Biochemist: The target is bacterial holo-[acyl-carrier-protein] synthase: MNFIGHGIDLVACERIRVILEKEGSPFEARVFTPAEIAYCRRKKDPVPHFAARFAAKEAYGKAMGVGLGASGDLLEVEVVHDEKGAPHLRLAGRAKELLEAAGGRAVLSLSHDGAFATASVIIFGA

The starting nanobody, numbered sequentially along its chain, is: QVQLQESGGGVVGPGGSLRLACAFSGRISGIFFIAWFRQTPGEERDFVAAIHMIGGRTSYGDFVEGRFTITRDNAKNTVNLQMNFLKPEDTADYYCAAYVYLGGGKSEFYWGQGTQVTVSS

Structure prediction before any mutation:
Amino acid sequence: MNFIGHGIDLVACERIRVILEKEGSPFEARVFTPAEIAYCRRKKDPVPHFAARFAAKEAYGKAMGVGLGASGDLLEVEVVHDEKGAPHLRLAGRAKELLEAAGGRAVLSLSHDGAFATASVIIFGA
Amino acid sequence: QVQLQESGGGVVGPGGSLRLACAFSGRISGIFFIAWFRQTPGEERDFVAAIHMIGGRTSYGDFVEGRFTITRDNAKNTVNLQMNFLKPEDTADYYCAAYVYLGGGKSEFYWGQGTQVTVSS
Repeated sequence: MNFIGHGIDLVACERIRVILEKEGSPFEARVFTPAEIAYCRRKKDPVPHFAARFAAKEAYGKAMGVGLGASGDLLEVEVVHDEKGAPHLRLAGRAKELLEAAGGRAVLSLSHDGAFATASVIIFGA
Repeated sequence: QVQLQESGGGVVGPGGSLRLACAFSGRISGIFFIAWFRQTPGEERDFVAAIHMIGGRTSYGDFVEGRFTITRDNAKNTVNLQMNFLKPEDTADYYCAAYVYLGGGKSEFYWGQGTQVTVSS
């Protein structure tokens, strides 16, 4: 099992709150999948949860060493939850093809506290 | 201001097919996407599929595994969910939802009343 990369990202929740209040659905639809939106909007305050998902997408790009591009790339990296409620990444499109070509598996950790959300992504090869 | 009406639910055997329809009306110009969710008793609604009003981009939940197809009929203002190779695990209430931009940075889900799908041997 080989390390391919590690990415971490820290996102101020207030930055996300301002963007959501200013741009609304265009930003949400550009960055988050319908499933992610539904998950976040179930919360009393969705902003930390949106911030954590944004951080996860950025952390994935850093872990792969290429970053994420325009909004389409962000939609290819989705945070999902298993039956235990633990967060995982689900990839689509080009993001999925690149990870599979590397023989890689991504591991995600999320946290938010107070004003910030953070995500860590580690990618392992076969 | 958006009204949604589901139809097409029913009882089918394993491996069978059903086609759900969601008719939407009212102030439809603000809809970003139409989605299907499903719910079993005591559970949160699970995402099934969505189709964006602009561009027609589709997305699916992991459990779909290529078995469902979401499409839009612009002439009838309907979104359809073709469900093939149904499994007992697909038994649920299926809800149509619209994600709508309301202006002023606000967006909201509008929900239909649901249609029951039962897959039993």

Every structure and effect discussed here is a prediction, with no binding measurements behind it.

What do F33W, G104K and F109V do to the nanobody?

Structural biologist: Predicted affinity is about unchanged, so the starting sequence remains the working design. Binder Trp33 rests against target Pro34 and Ile37, as phenylalanine does, and Lys104 only grazes target Glu21. Val109 trades target Ile37 and Ala38 for Arg41, which loses its hydrogen bond to binder Tyr99. Gains and losses may cancel.

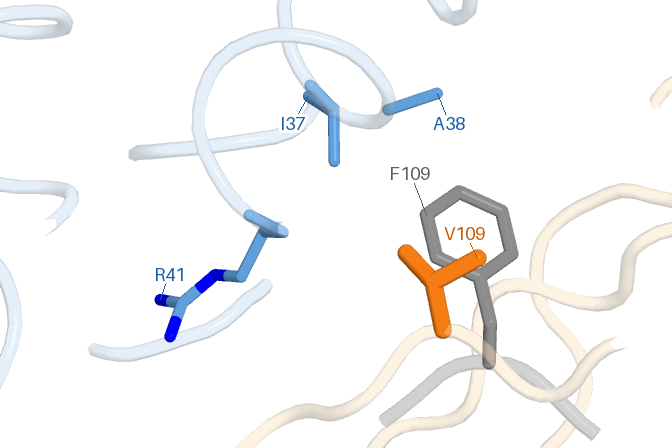
F109V is shown with target Ile37, Ala38 and Arg41, with the old side chain gray, the new one orange and target residues blue. Each close-up shows one of several predicted models, with close polar atoms joined by dashes; some don't hold up in repeat predictions, and the text doesn't count them.

Biochemist: What about G104R alone?

Structural biologist: It ranks about the same and is not kept. Glycine and arginine both merely brush target Glu21, so the opposite charges apparently form no useful pair.

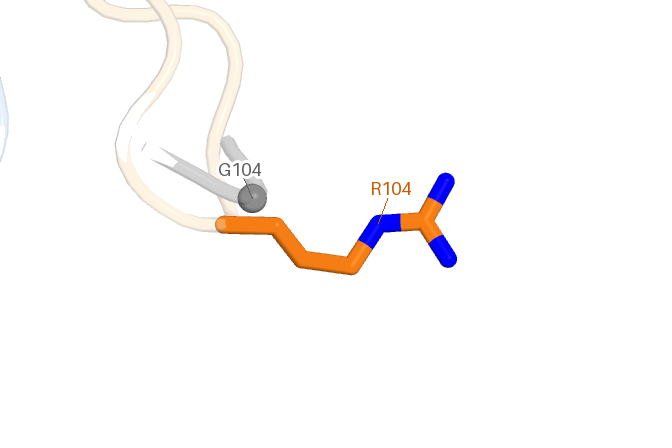
G104R is shown, with no target residue near enough to draw.

Biochemist: How do Y99F and F109L fare?

Structural biologist: The mutant is predicted to bind far worse. In the working design, Tyr99 hydrogen-bonds to target Glu28 and Arg41, and Phe109 lies against target Ile37 and Ala38. Losing the tyrosine hydroxyl is a plausible cause, but the mutant has no reliable pose, and the two mutations cannot be separated.

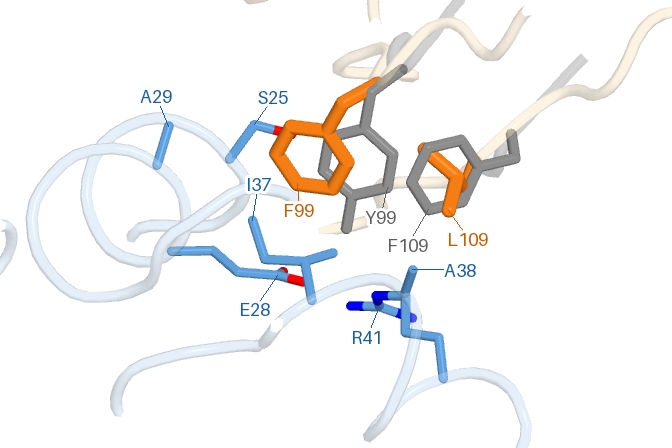
Y99F and F109L are shown with target Glu28, Ile37, Ala38 and Arg41.

Biochemist: And R57I, G105Q and F109V?

Structural biologist: They are strongly disfavored by the calculation, which cannot place the nanobody with confidence. Beforehand, binder Arg57 touches target Leu75, and Gly105 skims target Leu20, Glu21 and Gly24. Since F109V is tolerated in another combination, suspicion falls more on losing the arginine or crowding the glycine site.

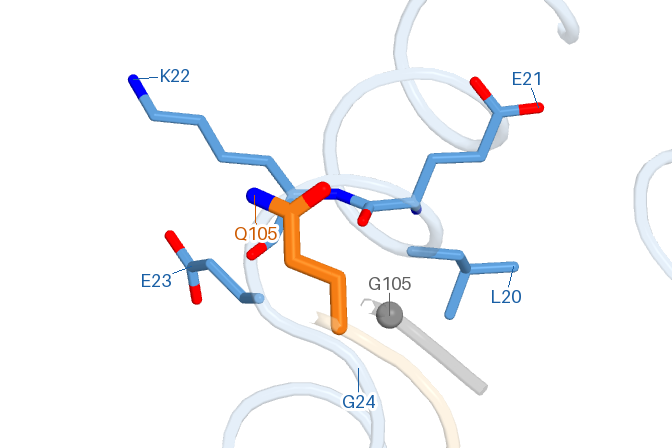
G105Q is laid onto the working design's pose, beside target Leu20 through Gly24.

Biochemist: What happens with F32Y and F109L?

Structural biologist: Predicted affinity decreases. The original Phe32 sits against target Ser25 and Pro26, and Phe109 against target Ile37 and Ala38. One site gains a hydroxyl and the other loses its ring, but without a dependable pose the contacts cannot say which matters.

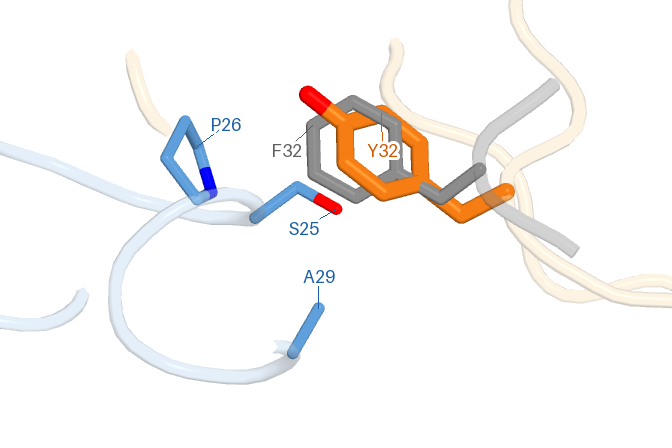
F32Y is shown with target Ser25, Pro26 and Ala29.

Biochemist: What about Y99D with S107Y?

Structural biologist: This mutant ranks far worse, and its binding mode is uncertain. Aspartate probably cannot reproduce Tyr99's reach to target Arg41 and Ile37, and it brings negative charge toward target Glu28. Binder Ser107, which hydrogen-bonds to target Ser25, also gives way to a much bulkier residue.

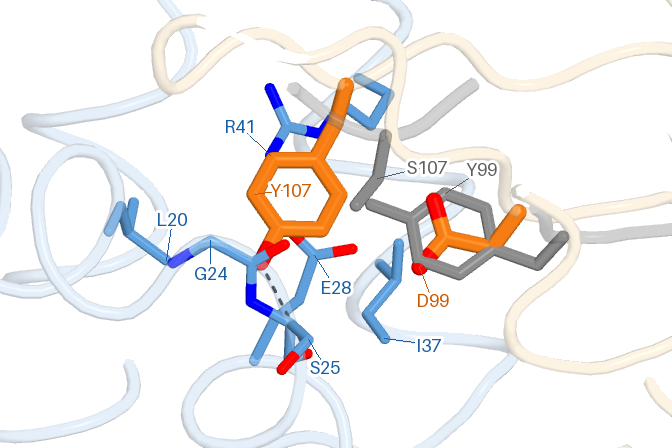
S107Y and Y99D are shown with target Ser25, Glu28, Ile37 and Arg41.

Biochemist: And R57K with G104V?

Structural biologist: Predicted binding is far worse, with no convincing placement. Lysine keeps the charge of binder Arg57 but may not reproduce its contact with target Leu75. Branched valine might constrain CDR3 near target Glu21, although arginine is tolerated there. The contacts do not explain so large a loss.

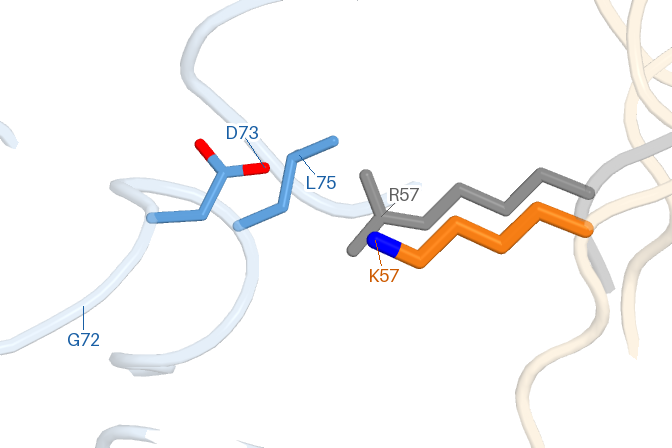
R57K is shown with target Gly72, Asp73 and Leu75.

Biochemist: What do F32N and H52M do?

Structural biologist: The modelled interface improves, and this mutant becomes the working design. In CDR1, Asn32 replaces a nonpolar contact with hydrogen bonds to the side chain and backbone of target Ser25. In CDR2, Met52 settles against target Ala29 and Pro34, which histidine hardly reaches. Either gain could outweigh the losses elsewhere, including binder Ser107's bond to the target Ser25 side chain.

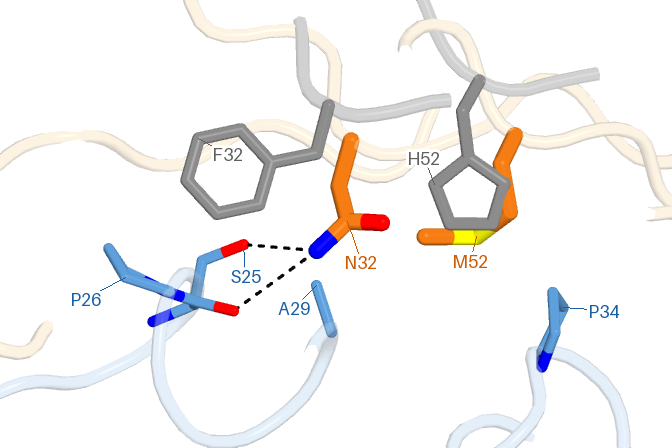
F32N and H52M are shown with target Ser25, Pro26, Ala29 and Pro34.

Biochemist: On that background, what about S59T, Y99R and Y101S?

Structural biologist: Predicted affinity decreases sharply, and no trustworthy pose emerges. Arginine removes Tyr99's hydroxyl and could repel target Arg41. Serine gives up the Tyr101 ring that covers target Gly24, Ser25 and Pro26, while threonine adds bulk where Ser59 meets target Pro34. Any of these could contribute.

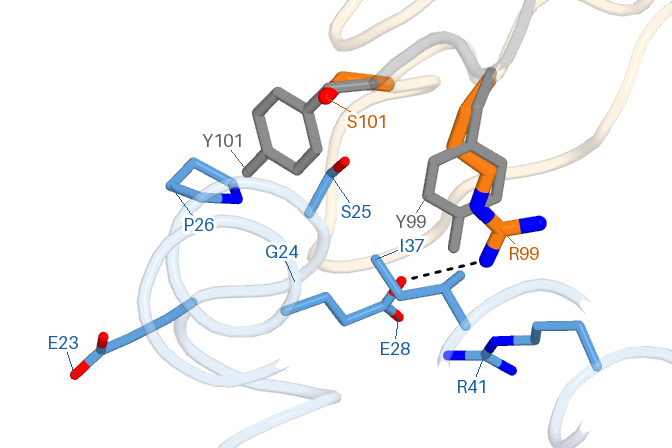
Y99R and Y101S are shown with target Gly24, Ser25, Pro26, Glu28, Ile37 and Arg41.

Biochemist: How do N32E, M52R and F109Y compare?

Structural biologist: They rank worse. Binder Glu32 still touches target Ser25 but no longer hydrogen-bonds to it. Arg52 bonds to the backbone of target Ala29 while giving up Pro34, and Tyr109 keeps the contact with target Ala38. This suggests that position 32 suits a shorter polar residue, or that 52 needs to cover the proline.

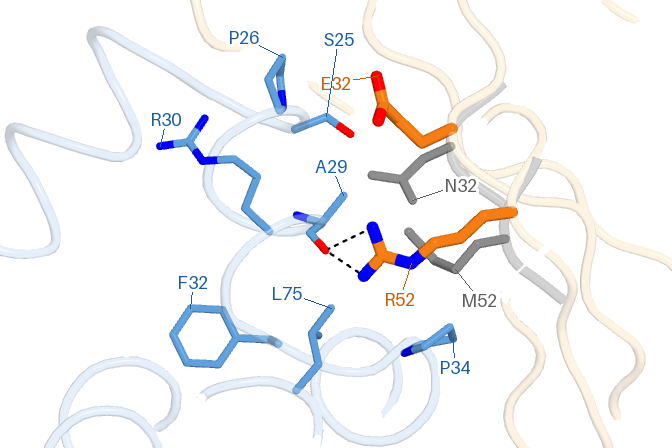
M52R and N32E are shown with target Ser25, Ala29 and Pro34.

Biochemist: What does K106D do?

Structural biologist: It is predicted to bind better and joins the working design. Binder Lys106 has no steady contact, and aspartate only brushes target Arg41, but reversing the charge probably makes the loop more compatible with that arginine. The backbone of binder Gly105 now hydrogen-bonds to it. Binder Tyr101 also bonds to the backbone of target Leu20, and binder Phe37 meets target Arg42.

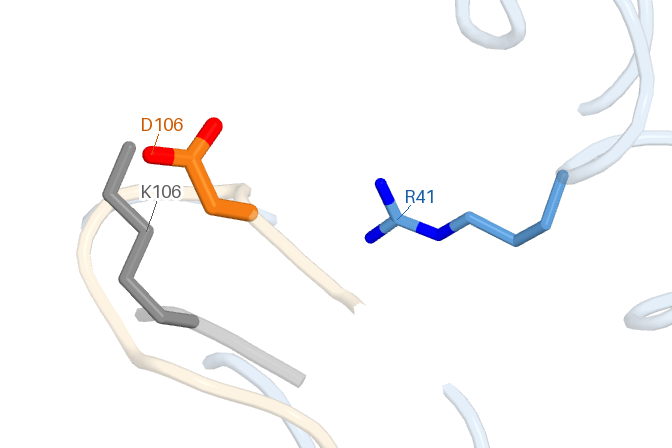
K106D is shown with target Arg41.

Biochemist: And Y99I with S107E?

Structural biologist: The calculation strongly disfavors the pair and leaves the pose unresolved. In the working design, both Tyr99 and Ser107 hydrogen-bond to target Arg41, and Tyr99 also bonds to target Glu28. An isoleucine side chain cannot do this, and any attraction between the new glutamate and the arginine apparently fails to compensate.

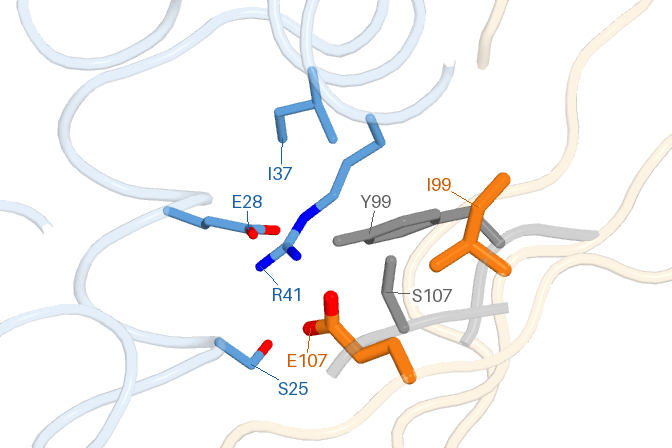
S107E and Y99I are laid onto the working design's pose, with target Ser25, Glu28, Ile37 and Arg41.

Biochemist: What about N32D, M52Y and M53L?

Structural biologist: Predicted affinity increases, and all three are carried forward. Binder Asp32 keeps the hydrogen bond to target Ser25. Tyr52 covers target Ala29 and Pro34, whereas methionine in this background reaches only the proline. Binder Arg57 leaves target Leu75 and bonds to the Ala29 backbone. A broad ring plausibly suits this nonpolar patch, though its contribution is not isolated. Binder residue 53 makes no lasting contact either way.

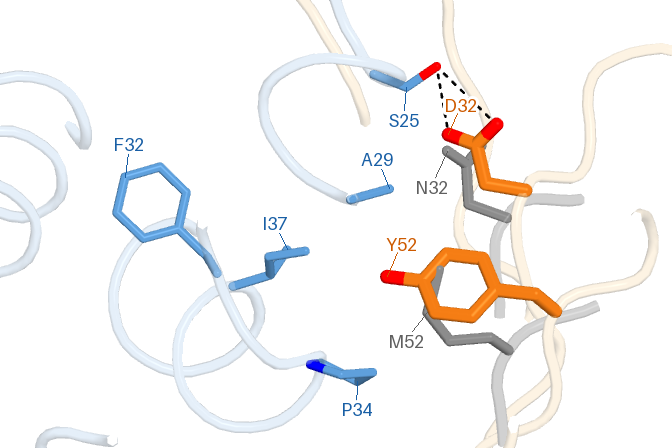
M52Y and N32D are shown with target Ser25, Ala29, Phe32, Pro34 and Ile37.

Biochemist: How do S59F, G105F and S107Y fare?

Structural biologist: The modelled interface deteriorates. Each new ring finds a partner: Phe59 meets target Thr33, Pro34 and Leu75, Phe105 meets target Glu21, and Tyr107 meets target Gly24, Ser25 and Arg41. However, the hydrogen bonds from binder residues 105 and 57 to target Arg41 and Ala29 disappear, and binder Tyr101 loses target Gly24 and Ser25. The added bulk seems to displace more useful interactions.

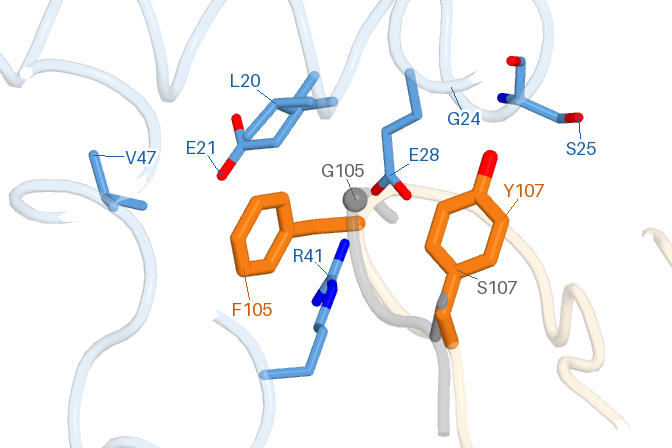
G105F and S107Y are shown with target Glu21, Gly24, Ser25 and Arg41.

Biochemist: What about Y99E alone?

Structural biologist: It is predicted to bind far worse. Glutamate still touches target Ile37 but loses the hydrogen bonds to target Glu28 and Arg41. Both it and binder Asp32 now lie close to the negative Glu28. This mutation isolates the importance of position 99, with lost bonds and charge repulsion the likely causes.

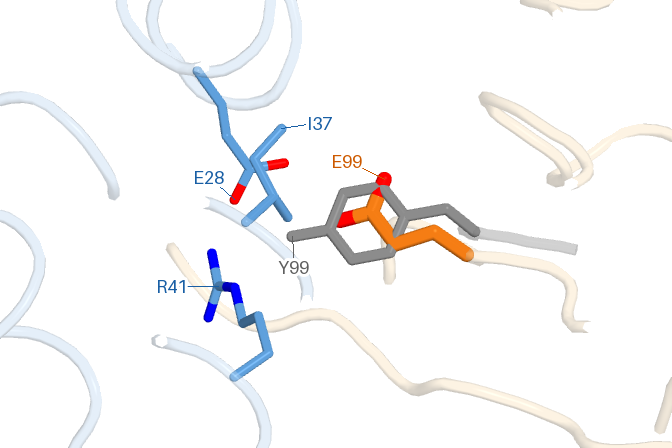
Y99E is shown with target Glu28, Ile37 and Arg41.

Biochemist: And D32N, G104Y and S107E?

Structural biologist: That mutant ranks far worse and has no well-defined pose. Asparagine at binder position 32 bonds to target Ser25 in earlier designs, so that bond need not be lost. Glu107 might be repelled by target Glu28, which serine just reaches, and Tyr104 adds bulk near target Glu21. The cause remains open.

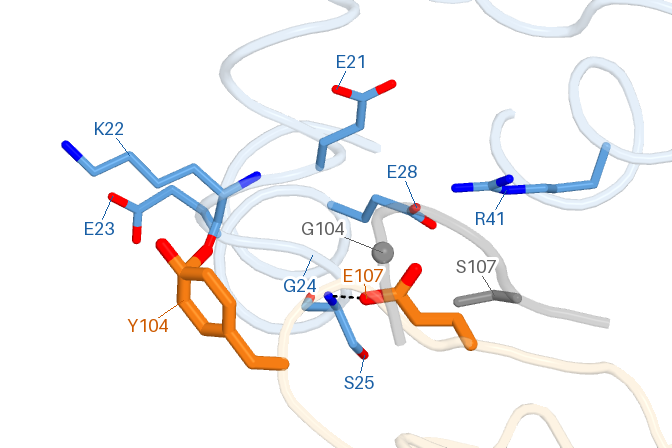
S107E and G104Y are shown with target Glu21, Ser25, Glu28 and Arg41.

Biochemist: What happens with D32N and Y52M?

Structural biologist: Predicted affinity decreases greatly. Asn32 still bonds to target Ser25, but Met52 keeps only target Pro34 and loses Ala29. Binder Arg57 loses its bond to that alanine, and binder Glu44 its salt bridge to target Arg42. Since Leu53 stays, the earlier gain probably comes from Asp32, Tyr52 or both.

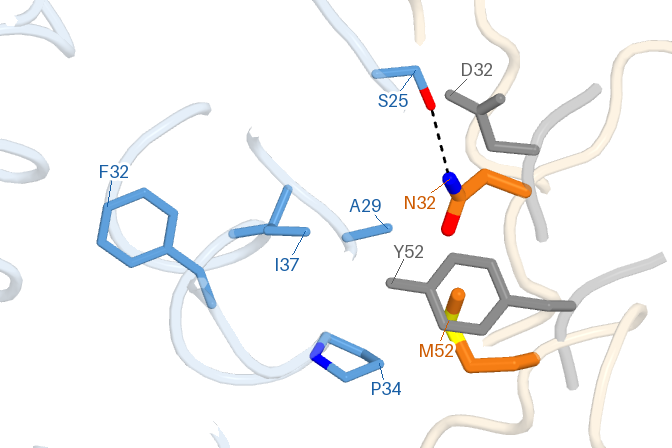
Y52M and D32N are shown with target Ser25, Ala29, Phe32, Pro34 and Ile37.

Biochemist: What does Y101Q do?

Structural biologist: The ranking is essentially unchanged, and the working design keeps tyrosine. Glutamine stays against target Ser25 while losing Gly24, so the aromatic ring appears dispensable here.

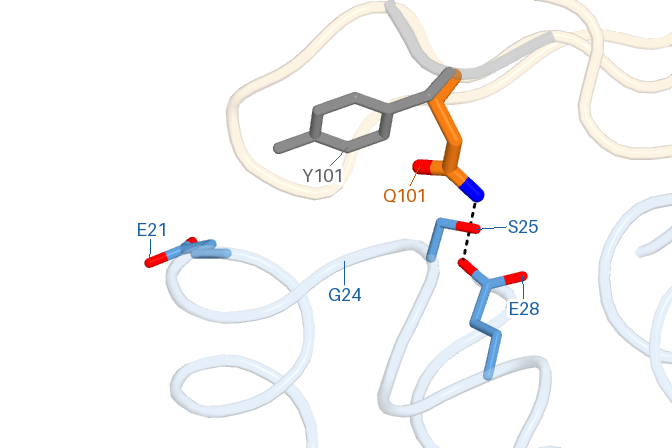
Y101Q is shown with target Glu21, Gly24, Ser25 and Glu28.

Biochemist: Which design is best overall?

Structural biologist: The one carrying F32D, H52Y, M53L and K106D, which ranks far better than the start and has a confidently predicted interface: QVQLQESGGGVVGPGGSLRLACAFSGRISGIDFIAWFRQTPGEERDFVAAIYLIGGRTSYGDFVEGRFTITRDNAKNTVNLQMNFLKPEDTADYYCAAYVYLGGGDSEFYWGQGTQVTVSS

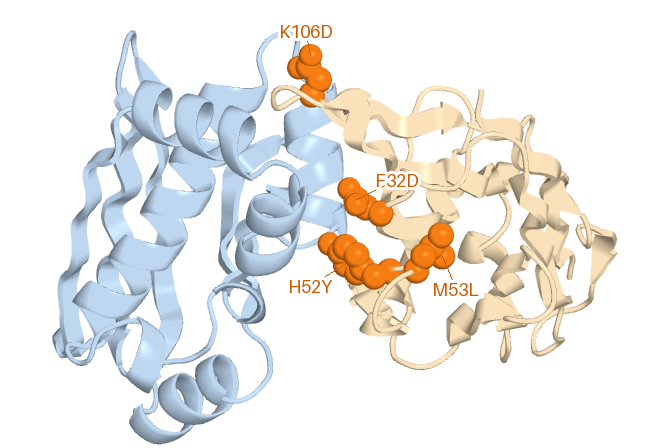
The whole final complex is shown with the target pale blue, the binder pale orange and the side chains that differ from the start as orange spheres.

Biochemist: What does this target want from a binder?

Structural biologist: The predictions most clearly favor tyrosine at binder position 99, where it lies on target Ile37 and hydrogen-bonds to the oppositely charged Glu28 and Arg41. Every mutant replacing it ranks far worse, although only glutamate is tested alone. They also favor a short hydrogen-bonding aspartate at 32, facing target Ser25, together with tyrosine at 52, covering target Ala29 and Pro34. At 106, near target Arg41, aspartate is preferred to lysine.

Around these, the model places binder Phe33, Phe37, Phe47, Ala50 and Phe109 on the nonpolar surface of target Pro34, Ala35, Ile37 and Ala38. Framework Glu44 and Asp62 form salt bridges with target Arg42 and Arg90, though no mutation tests them. Binder Arg57 bonds to the backbone of target Ala29, and the Gly105 backbone to target Arg41. Positions 33, 101, 104 and 109 tolerate some substitutions without predicted gain.

The calculation disfavors negative charge at 99 beside target Glu28, and bulky rings introduced together at 59, 105 and 107. Extra contact appears to be a poor trade when it costs the existing hydrogen bonds.